The binder covers a mostly helical surface of a bacterial DNA-binding transcriptional regulator of the PadR family, where leucines and isoleucines mingle with lysines and glutamates. It is a 77-residue minibinder with three helices, the second of which supplies most of the interface.

Target sequence: MENKILRKLFLGFIHIHILYHADKEGIYGSWMLEELKGHGYDISAGTLYPILHQMEKDGLLYKKEIKVEGHIRKYYGATGQGVEVMKEARVKAYELFKEIK

Starting binder: SNEPIPMIAAIRADFQQMAKELRADMKELREHPEESGLGPKATRIVMDFLSGDLANVESILENARDVTDAEFVRANQ

Folding the sequences together gives this model.
Amino acid sequence: MENKILRKLFLGFIHIHILYHADKEGIYGSWMLEELKGHGYDISAGTLYPILHQMEKDGLLYKKEIKVEGHIRKYYGATGQGVEVMKEARVKAYELFKEIK
Amino acid sequence: SNEPIPMIAAIRADFQQMAKELRADMKELREHPEESGLGPKATRIVMDFLSGDLANVESILENARDVTDAEFVRANQ
Repeated sequence: MENKILRKLFLGFIHIHILYHADKEGIYGSWMLEELKGHGYDISAGTLYPILHQMEKDGLLYKKEIKVEGHIRKYYGATGQGVEVMKEARVKAYELFKEIK
Repeated sequence: SNEPIPMIAAIRADFQQMAKELRADMKELREHPEESGLGPKATRIVMDFLSGDLANVESILENARDVTDAEFVRANQ
């Protein structure tokens, strides 16, 4: 039987996923949208981009520029605060899955 | 004028609806936890996630109030 409450944790899981990729490799807004859809998150640009912007304002993400073959590319990385938030949320998600098995 | 452009207004309305649903879900879980099928520990964890999600949505609503469509897109690239 499917748990409707777990489906409603959608935004929290998206935040974890964003922070994970921002920390490991950096993210581009459009590429993050496709990555989330590939993992089964039904999310639009109109939802994702405000989330990314707010995470930057909250100090969880920062914009950075990297020079790739003479071009400047802009994307998000995770701050130290963002990594800590991700670790805490990941522990809670793990504990939740253990409780509902 | 004081009226937001249609794209920003639609985005704001979507987040307002999300906040309303989060508040309703939190209230239901608090008042009728037995209907969720969750034990007490799982209930606390779910409430923590919902509370964080609500705070995030409310922060987005506070910051999106006066941005134009063009400025919004540029700021999020």

Every structure here is a computed model, and every verdict on binding is a prediction drawn from such models, with nothing measured. Each trial makes substitutions in the parent, the best binder so far, which stays in place unless a variant improves on it.

## Trial 1: Leu38

The Leu38→His variant's affinity is estimated to be lower than the parent's. Leu38 sits in a binder loop and only brushes the target's Ile5 and Ile100. With histidine, the complex cannot be modelled with confidence, so I can only infer that a polar ring suits these aliphatic neighbours poorly.

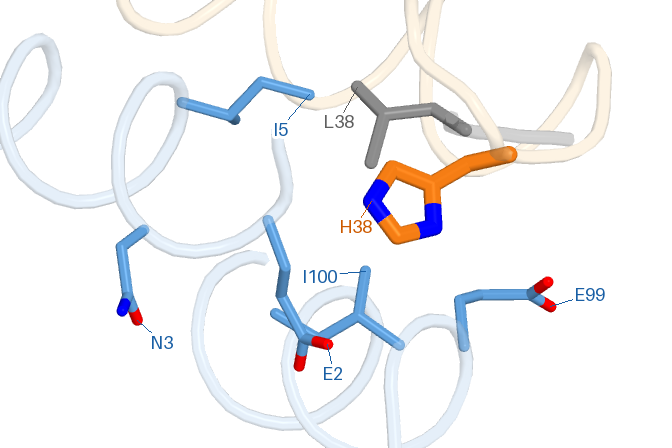
Leu38→His near the target's Ile5, Glu99 and Ile100, with the old side chain gray, the new one orange and target residues blue. In every panel, a dashed line is a polar contact in that particular model; the text follows the consensus of the predictions, so the two can differ.

## Trial 2: Phe15 and Ala42

For Phe15→Ile with Ala42→Ser, the prediction in a word is worse. In the parent, Phe15 on the first helix lies against the target's Thr47 and Pro50, and Ala42 on the second meets the target's Glu99. The variant has no reliable placement. Either losing the ring or adding a hydroxyl could be responsible.

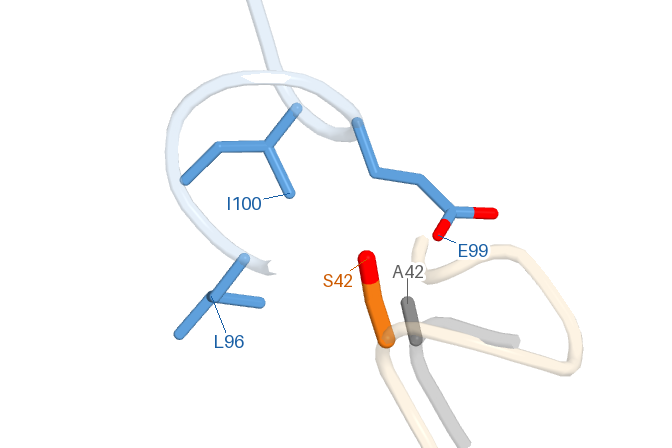
Ala42→Ser beside the target's Leu96, Glu99 and Ile100.

## Trial 3: Thr43

With Thr43→Tyr, the binder is expected to hold the target more strongly. Neither side chain at this second-helix position makes a lasting contact with the target, so the contacts do not explain the gain. Tyr43 is carried forward.

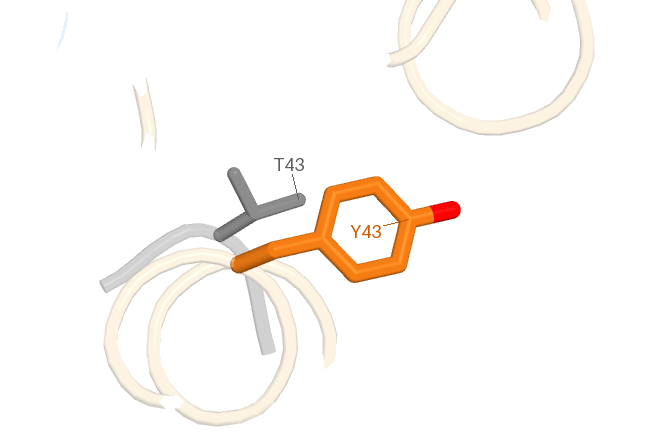
Thr43→Tyr, with no target residue close enough to draw.

## Trial 4: Ile60

Incorporating Ile60→Met is predicted to reduce affinity sharply. Ile60, on the second helix, nestles against the target's Pro50, Ile51 and Gln54, whereas the methionine variant has no dependable binding mode. Both residues are hydrophobic, so shape probably matters: a long, flexible chain may fit less well than compact, branched isoleucine.

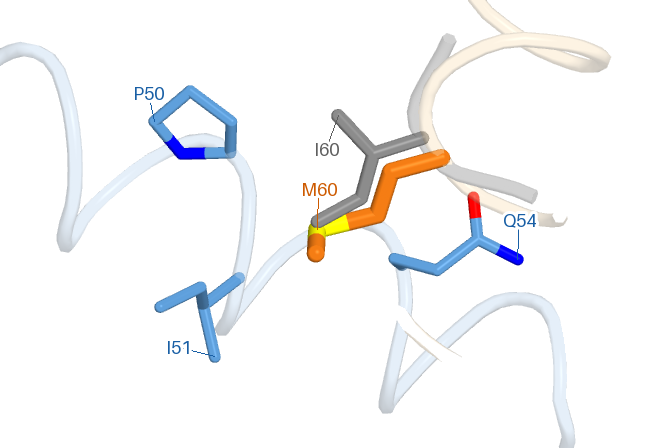
Ile60→Met by the target's Pro50, Ile51 and Gln54.

## Trial 5: Gln17

The Gln17→Arg variant is estimated to have higher affinity than the parent. The substitution adds a positive charge to the first helix, but neither residue consistently reaches the target, and the interface offers no explanation. Arg17 joins Tyr43 in the parent.

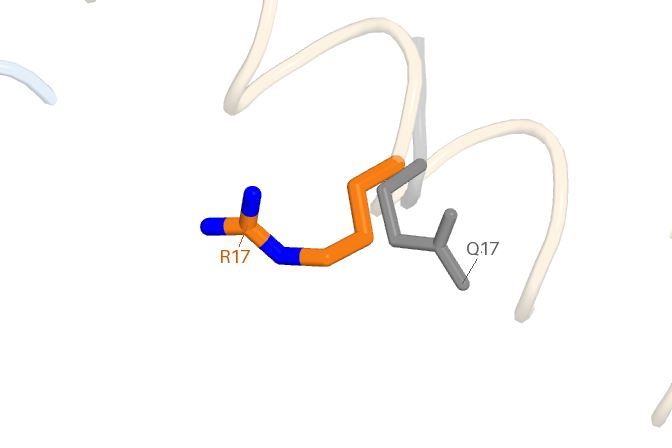
Gln17→Arg, with no target residue within drawing range.

## Trial 6: Phe15 and Ala75

I would sum up the prediction for Phe15→Asn with Ala75→Glu as much worse. The parent's Phe15 covers the target's Thr47, Pro50 and Ile51, while Ala75 on the third helix grazes the target's Lys63 and Lys74. No trustworthy complex emerges. A small amide is probably a poor cover for that largely nonpolar patch, although Glu75 may share the blame.

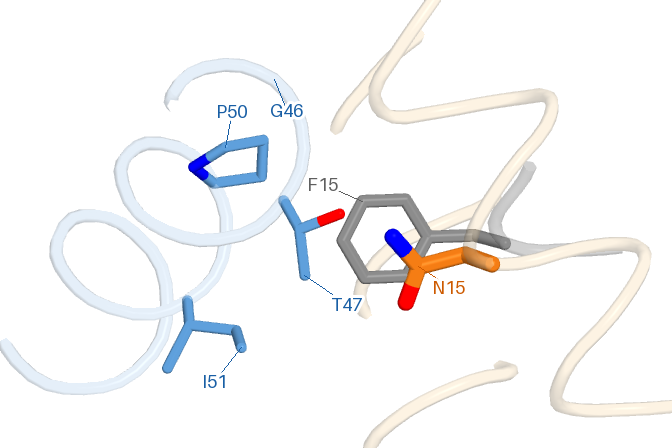
Phe15→Asn, laid onto the earlier design's pose, with the target's Thr47, Pro50 and Ile51.

## Trial 7: Asp25 and Ile60

Given Asp25→Glu and Ile60→Val, the binder is expected to bind far less strongly, and its placement becomes uncertain. Asp25, on the first helix, forms a salt bridge with the target's Lys8; glutamate keeps the charge but extends it by a methylene. Valine shortens the side chain that rests on the target's Pro50, Ile51 and Gln54. This trial cannot separate the two effects.

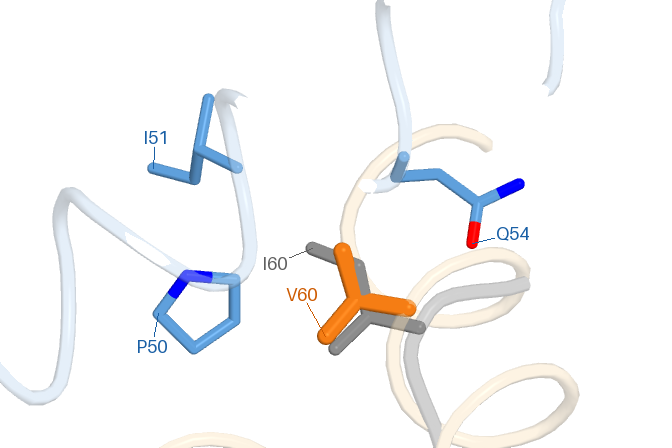
Ile60→Val, superposed on the earlier design's pose, with the target's Pro50, Ile51 and Gln54.

## Trial 8: Phe15 and Leu38

Introducing Phe15→Val and Leu38→Lys is predicted to cut affinity heavily, with no convincing model of the complex. Valine offers much less surface than phenylalanine to the target's Thr47, Pro50 and Ile51, and lysine puts a charge near the target's Ile5 and Ile100. Either could plausibly do the damage.

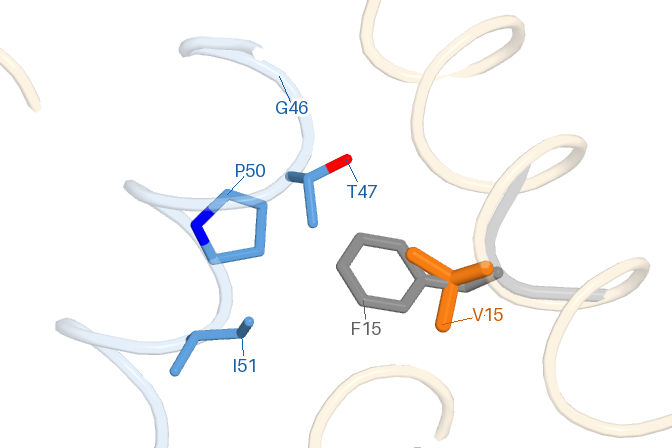
Phe15→Val, placed on the earlier design's pose, with the target's Thr47, Pro50 and Ile51.

## Trial 9: Leu50

The estimated affinity of Leu50→Ile falls far below the parent's. Leu50, on the second helix, lies on the target's Lys8 and Leu9, but isoleucine keeps only Lys8. The binder's Val46 also loses Leu9, and its Phe15 loses the target's Ile51. Moving the branch closer to the backbone seems enough to unsettle the surrounding packing.

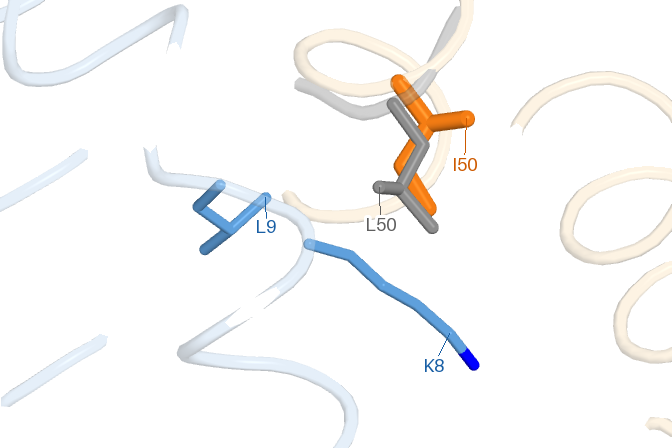
Leu50→Ile next to the target's Lys8 and Leu9.

## Trial 10: Gln77

In a word, Gln77→Tyr is predicted to be neutral. The binder's terminal glutamine only skims the target's Lys74, whereas tyrosine settles against the target's Tyr49. Meanwhile, the binder's Asn56 stops packing against the target's His15. Gain and loss may cancel, and the parent keeps Gln77.

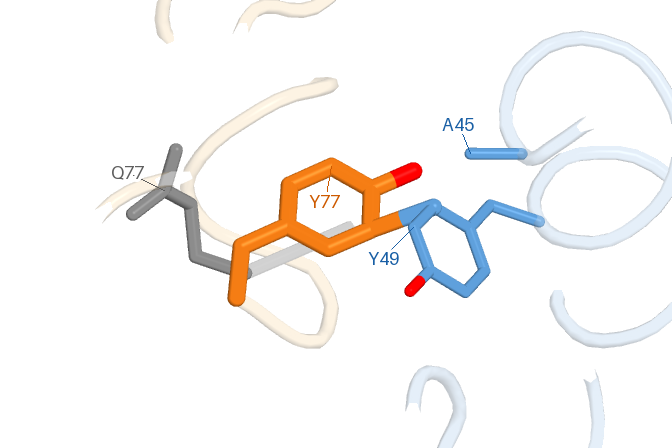
Gln77→Tyr near the target's Ala45 and Tyr49.

## Trial 11: Leu38 and Asn63

With Leu38→Asn and Asn63→Tyr, binding is expected to be much weaker. Asn63, on the second helix, hydrogen-bonds to the target's Gln54 and Lys57, which tyrosine scarcely reaches. Asn38 gains a backbone hydrogen bond to the target's Glu99, and the third helix picks up the target's His53, but packing of Val46 on the target's Leu9 and Asn56 on its His15 is lost. The missing Asn63 bonds are a plausible cause, though not an isolated one.

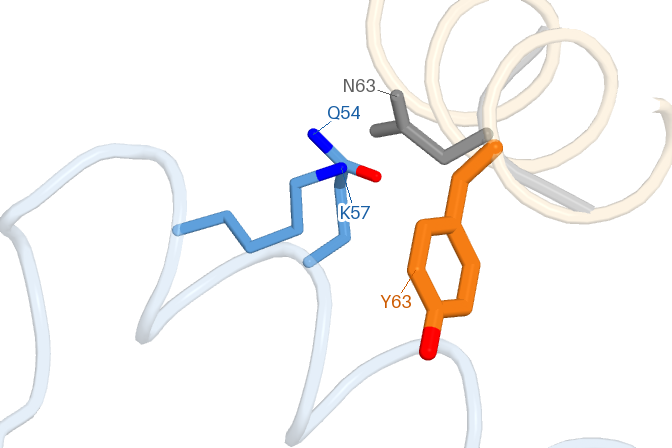
Asn63→Tyr beside the target's Gln54 and Lys57.

## Trial 12: Asp25

Incorporating Asp25→Ala is predicted to lower affinity greatly, and the binder no longer docks convincingly. Alanine cannot form the salt bridge to the target's Lys8 and offers it little packing surface. Since glutamate also appeared in a losing variant, I suspect that both the charge and its position matter.

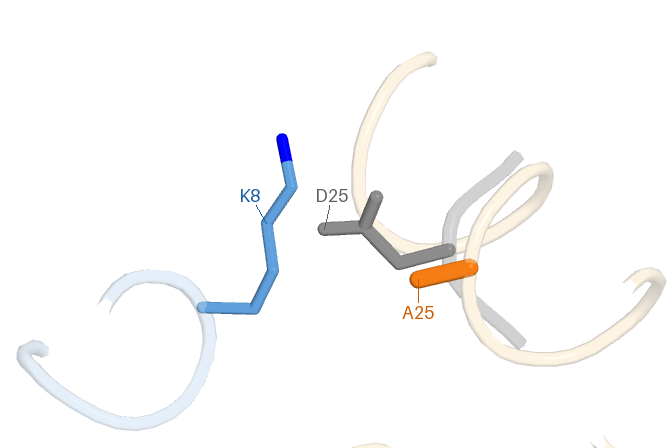
Asp25→Ala opposite the target's Lys8.

## Trial 13: Ile60

On its own, Ile60→Val has a lower estimated affinity than the parent. Valine still meets the target's Pro50 and Gln54 but no longer reaches Ile51, and a new hydrogen bond from the backbone of the binder's Ala75 to the target's His53 apparently does not compensate. The decline is milder than in trial 7, suggesting that Glu25 contributed there.

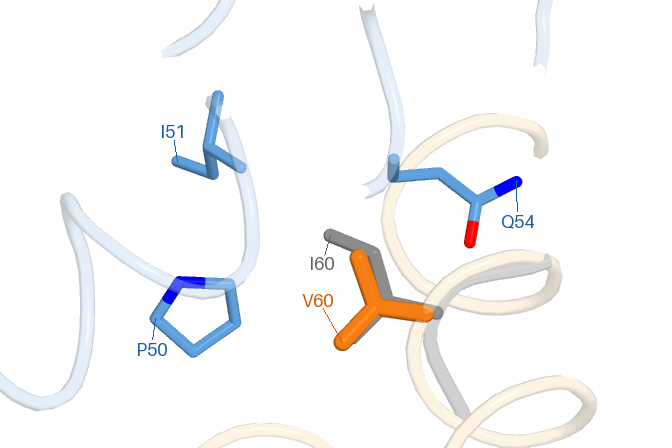
Ile60→Val with the target's Pro50, Ile51 and Gln54.

## Trial 14: Asn56 and Glu62

For Asn56→Phe with Glu62→Ala, the predicted verdict is much better. Asn56, on the second helix, hydrogen-bonds to the target's His15. Phenylalanine gives up that bond but spreads across the target's His15, Ile51, Gln54 and Met55. Position 62 has no persistent target contact either way, so burial of the ring is the likelier cause, although it is not tested alone.

The binder's N-terminal segment also engages the target's Lys57 and Pro50. Val46 loses the target's Leu9, Phe72 loses Pro50, and Asn63 loses its hydrogen bond to Lys57. Both substitutions are carried forward.

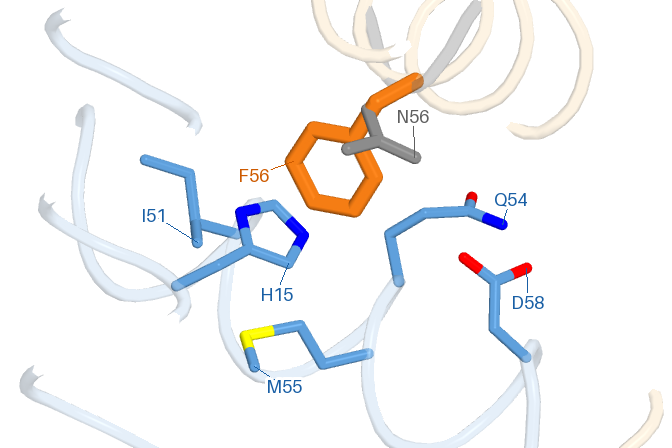
Asn56→Phe among the target's His15, Ile51, Gln54 and Met55.

## Trial 15: Ile11 and Val57

Carrying Ile11→Gly and Val57→Ser, the binder is expected to bind more strongly. Ile11, on the first helix, rests on the target's Gly46; glycine hardly meets Gly46 or Thr47. Position 57 only grazes the target's Leu11, before and after. Elsewhere, the binder's Ile8 takes over Gly46, Asp14 hydrogen-bonds to Thr47 and Met18 reaches the target's Phe10, while Ser59 leaves the target's Gln54. Removing bulk may let the first helix settle differently, but neither substitution can claim the credit alone. Both enter the parent.

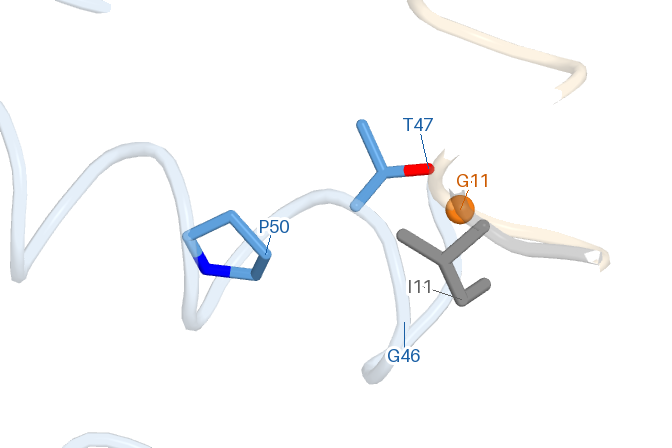
Ile11→Gly by the target's Gly46, Thr47 and Pro50.

## Trial 16: Glu3 and Phe56

Introducing Glu3→Trp and Phe56→Val is predicted to reduce affinity severely. Valine touches the target's Leu11 and His15 but gives up Ile51, Gln54 and Met55. Tryptophan loses the backbone hydrogen bond that Glu3 makes to the target's Lys57, and nearby N-terminal contacts go too, despite gains elsewhere such as a salt bridge from the binder's Glu21 to the target's Lys8. This fits a need for a large ring at 56, though Trp3 may also contribute.

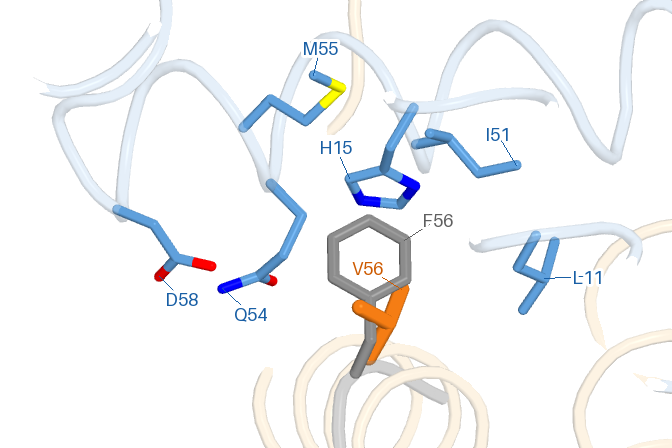
Phe56→Val amid the target's Leu11, His15, Ile51, Gln54 and Met55.

## Trial 17: Asp53

The Asp53→Tyr variant's affinity is estimated to be far lower than the parent's. Asp53, on the second helix, hydrogen-bonds to the backbone of the target's Leu11 and Gly12, a job well suited to a short carboxylate. Tyrosine lies against those residues and His15 but makes neither bond. The binder's Met18 also loses the target's Phe10 and Leu11. Packing appears to be a poor exchange for the backbone bonds.

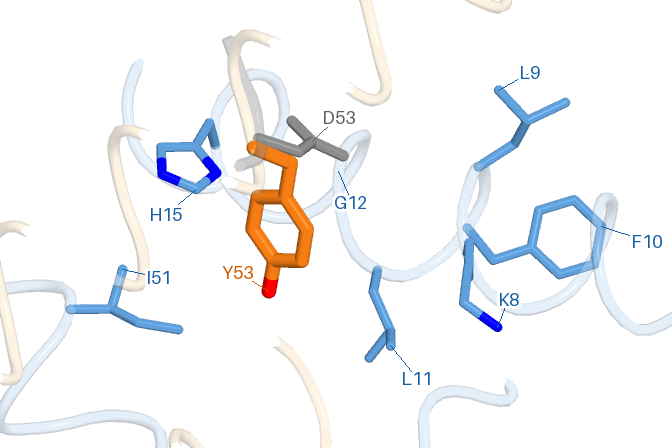
Asp53→Tyr against the target's Leu11, Gly12 and His15.

## Trial 18: Asp53 and Phe72

Asp53→Gln with Phe72→Leu is, in a word, predicted to be worse. Glutamine keeps the hydrogen bond to the target's Gly12 but not to Leu11. On the third helix, Phe72 in this parent spans the target's Ala45, Gly46, Tyr49 and Pro50, whereas leucine retains only Tyr49. Met18 again loses its packing, and the binder's Asp48 loses its salt bridge to the target's Lys92. Either substitution could account for the decline.

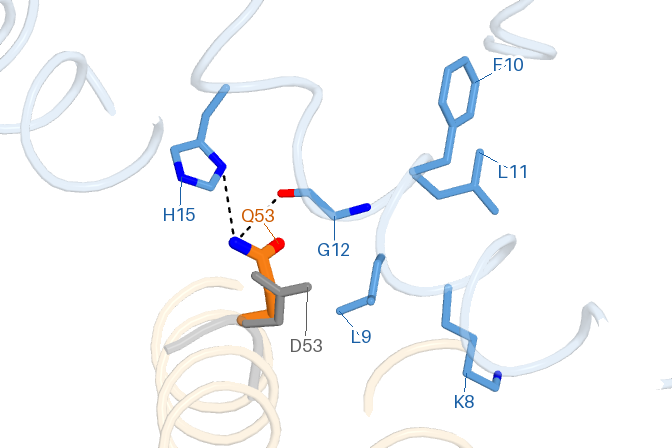
Asp53→Gln near the target's Leu11 and Gly12.

## Trial 19: Gly11 and Lys41

With Gly11→Asp and Lys41→Ala, the binder is expected to bind about as strongly as the parent. Aspartate rests on the target's Gly46, while the Ile8 and Asp14 contacts gained in trial 15 disappear and Ser59 returns to the target's Gln54. On the second helix, alanine removes Lys41's salt bridge to the target's Glu95 and most of its contact with Glu99. That bridge may be dispensable, unless Asp11 offsets its loss. The parent is unchanged.

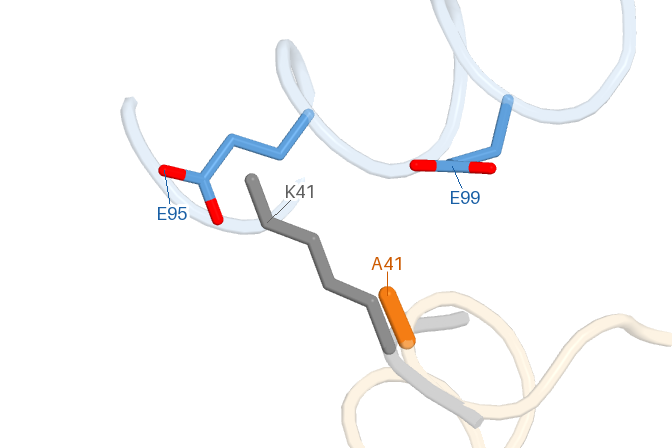
Lys41→Ala facing the target's Glu95 and Glu99.

## The design and its target

The best design is the one from trial 15, carrying Ile11→Gly, Gln17→Arg, Thr43→Tyr, Asn56→Phe, Val57→Ser and Glu62→Ala. It is predicted to bind far better than the starting binder, with a confidently modelled interface.

Final binder: SNEPIPMIAAGRADFQRMAKELRADMKELREHPEESGLGPKAYRIVMDFLSGDLAFSESILANARDVTDAEFVRANQ

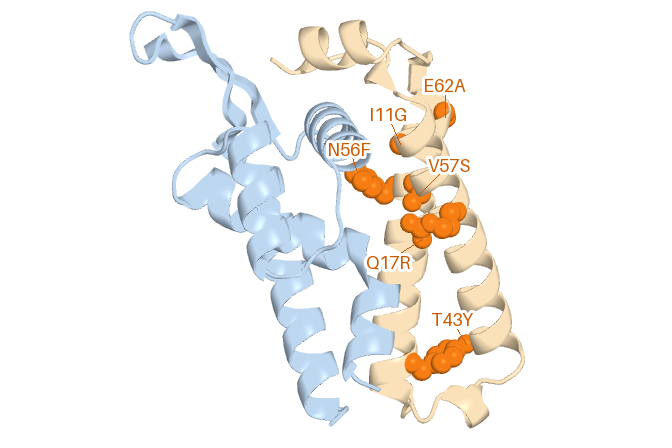
The whole final complex, with the target pale blue, the binder pale orange and side chains that differ from the start as orange spheres.

The predictions favor well-fitted hydrophobic cover for the target's surface around Pro50 and Ile51: phenylalanine at binder position 56, isoleucine at 60, and probably aromatic rings at 15 and 72. Of these, only position 60 is tested alone. Against the target's Lys8 and Leu9, they favor leucine at 50. The binder's Ile45 and Phe49 extend the packing toward the target's Lys92, but are never varied.

Among polar contacts, the models prefer short side chains: Asp25 for the target's Lys8, Asp53 for the backbone of its Leu11 and Gly12, and probably Asn63 for its Gln54. They also favor Tyr43 and Arg17, for reasons the contacts do not reveal, and appear tolerant at 11, 41 and 77. They argue against polar residues at 38, smaller ones at 15 or 56, and a bulky ring at 53. Even conservative swaps at 50 and 60 are predicted to weaken binding, so this target seems to ask for the exact shape of a side chain as well as its chemistry.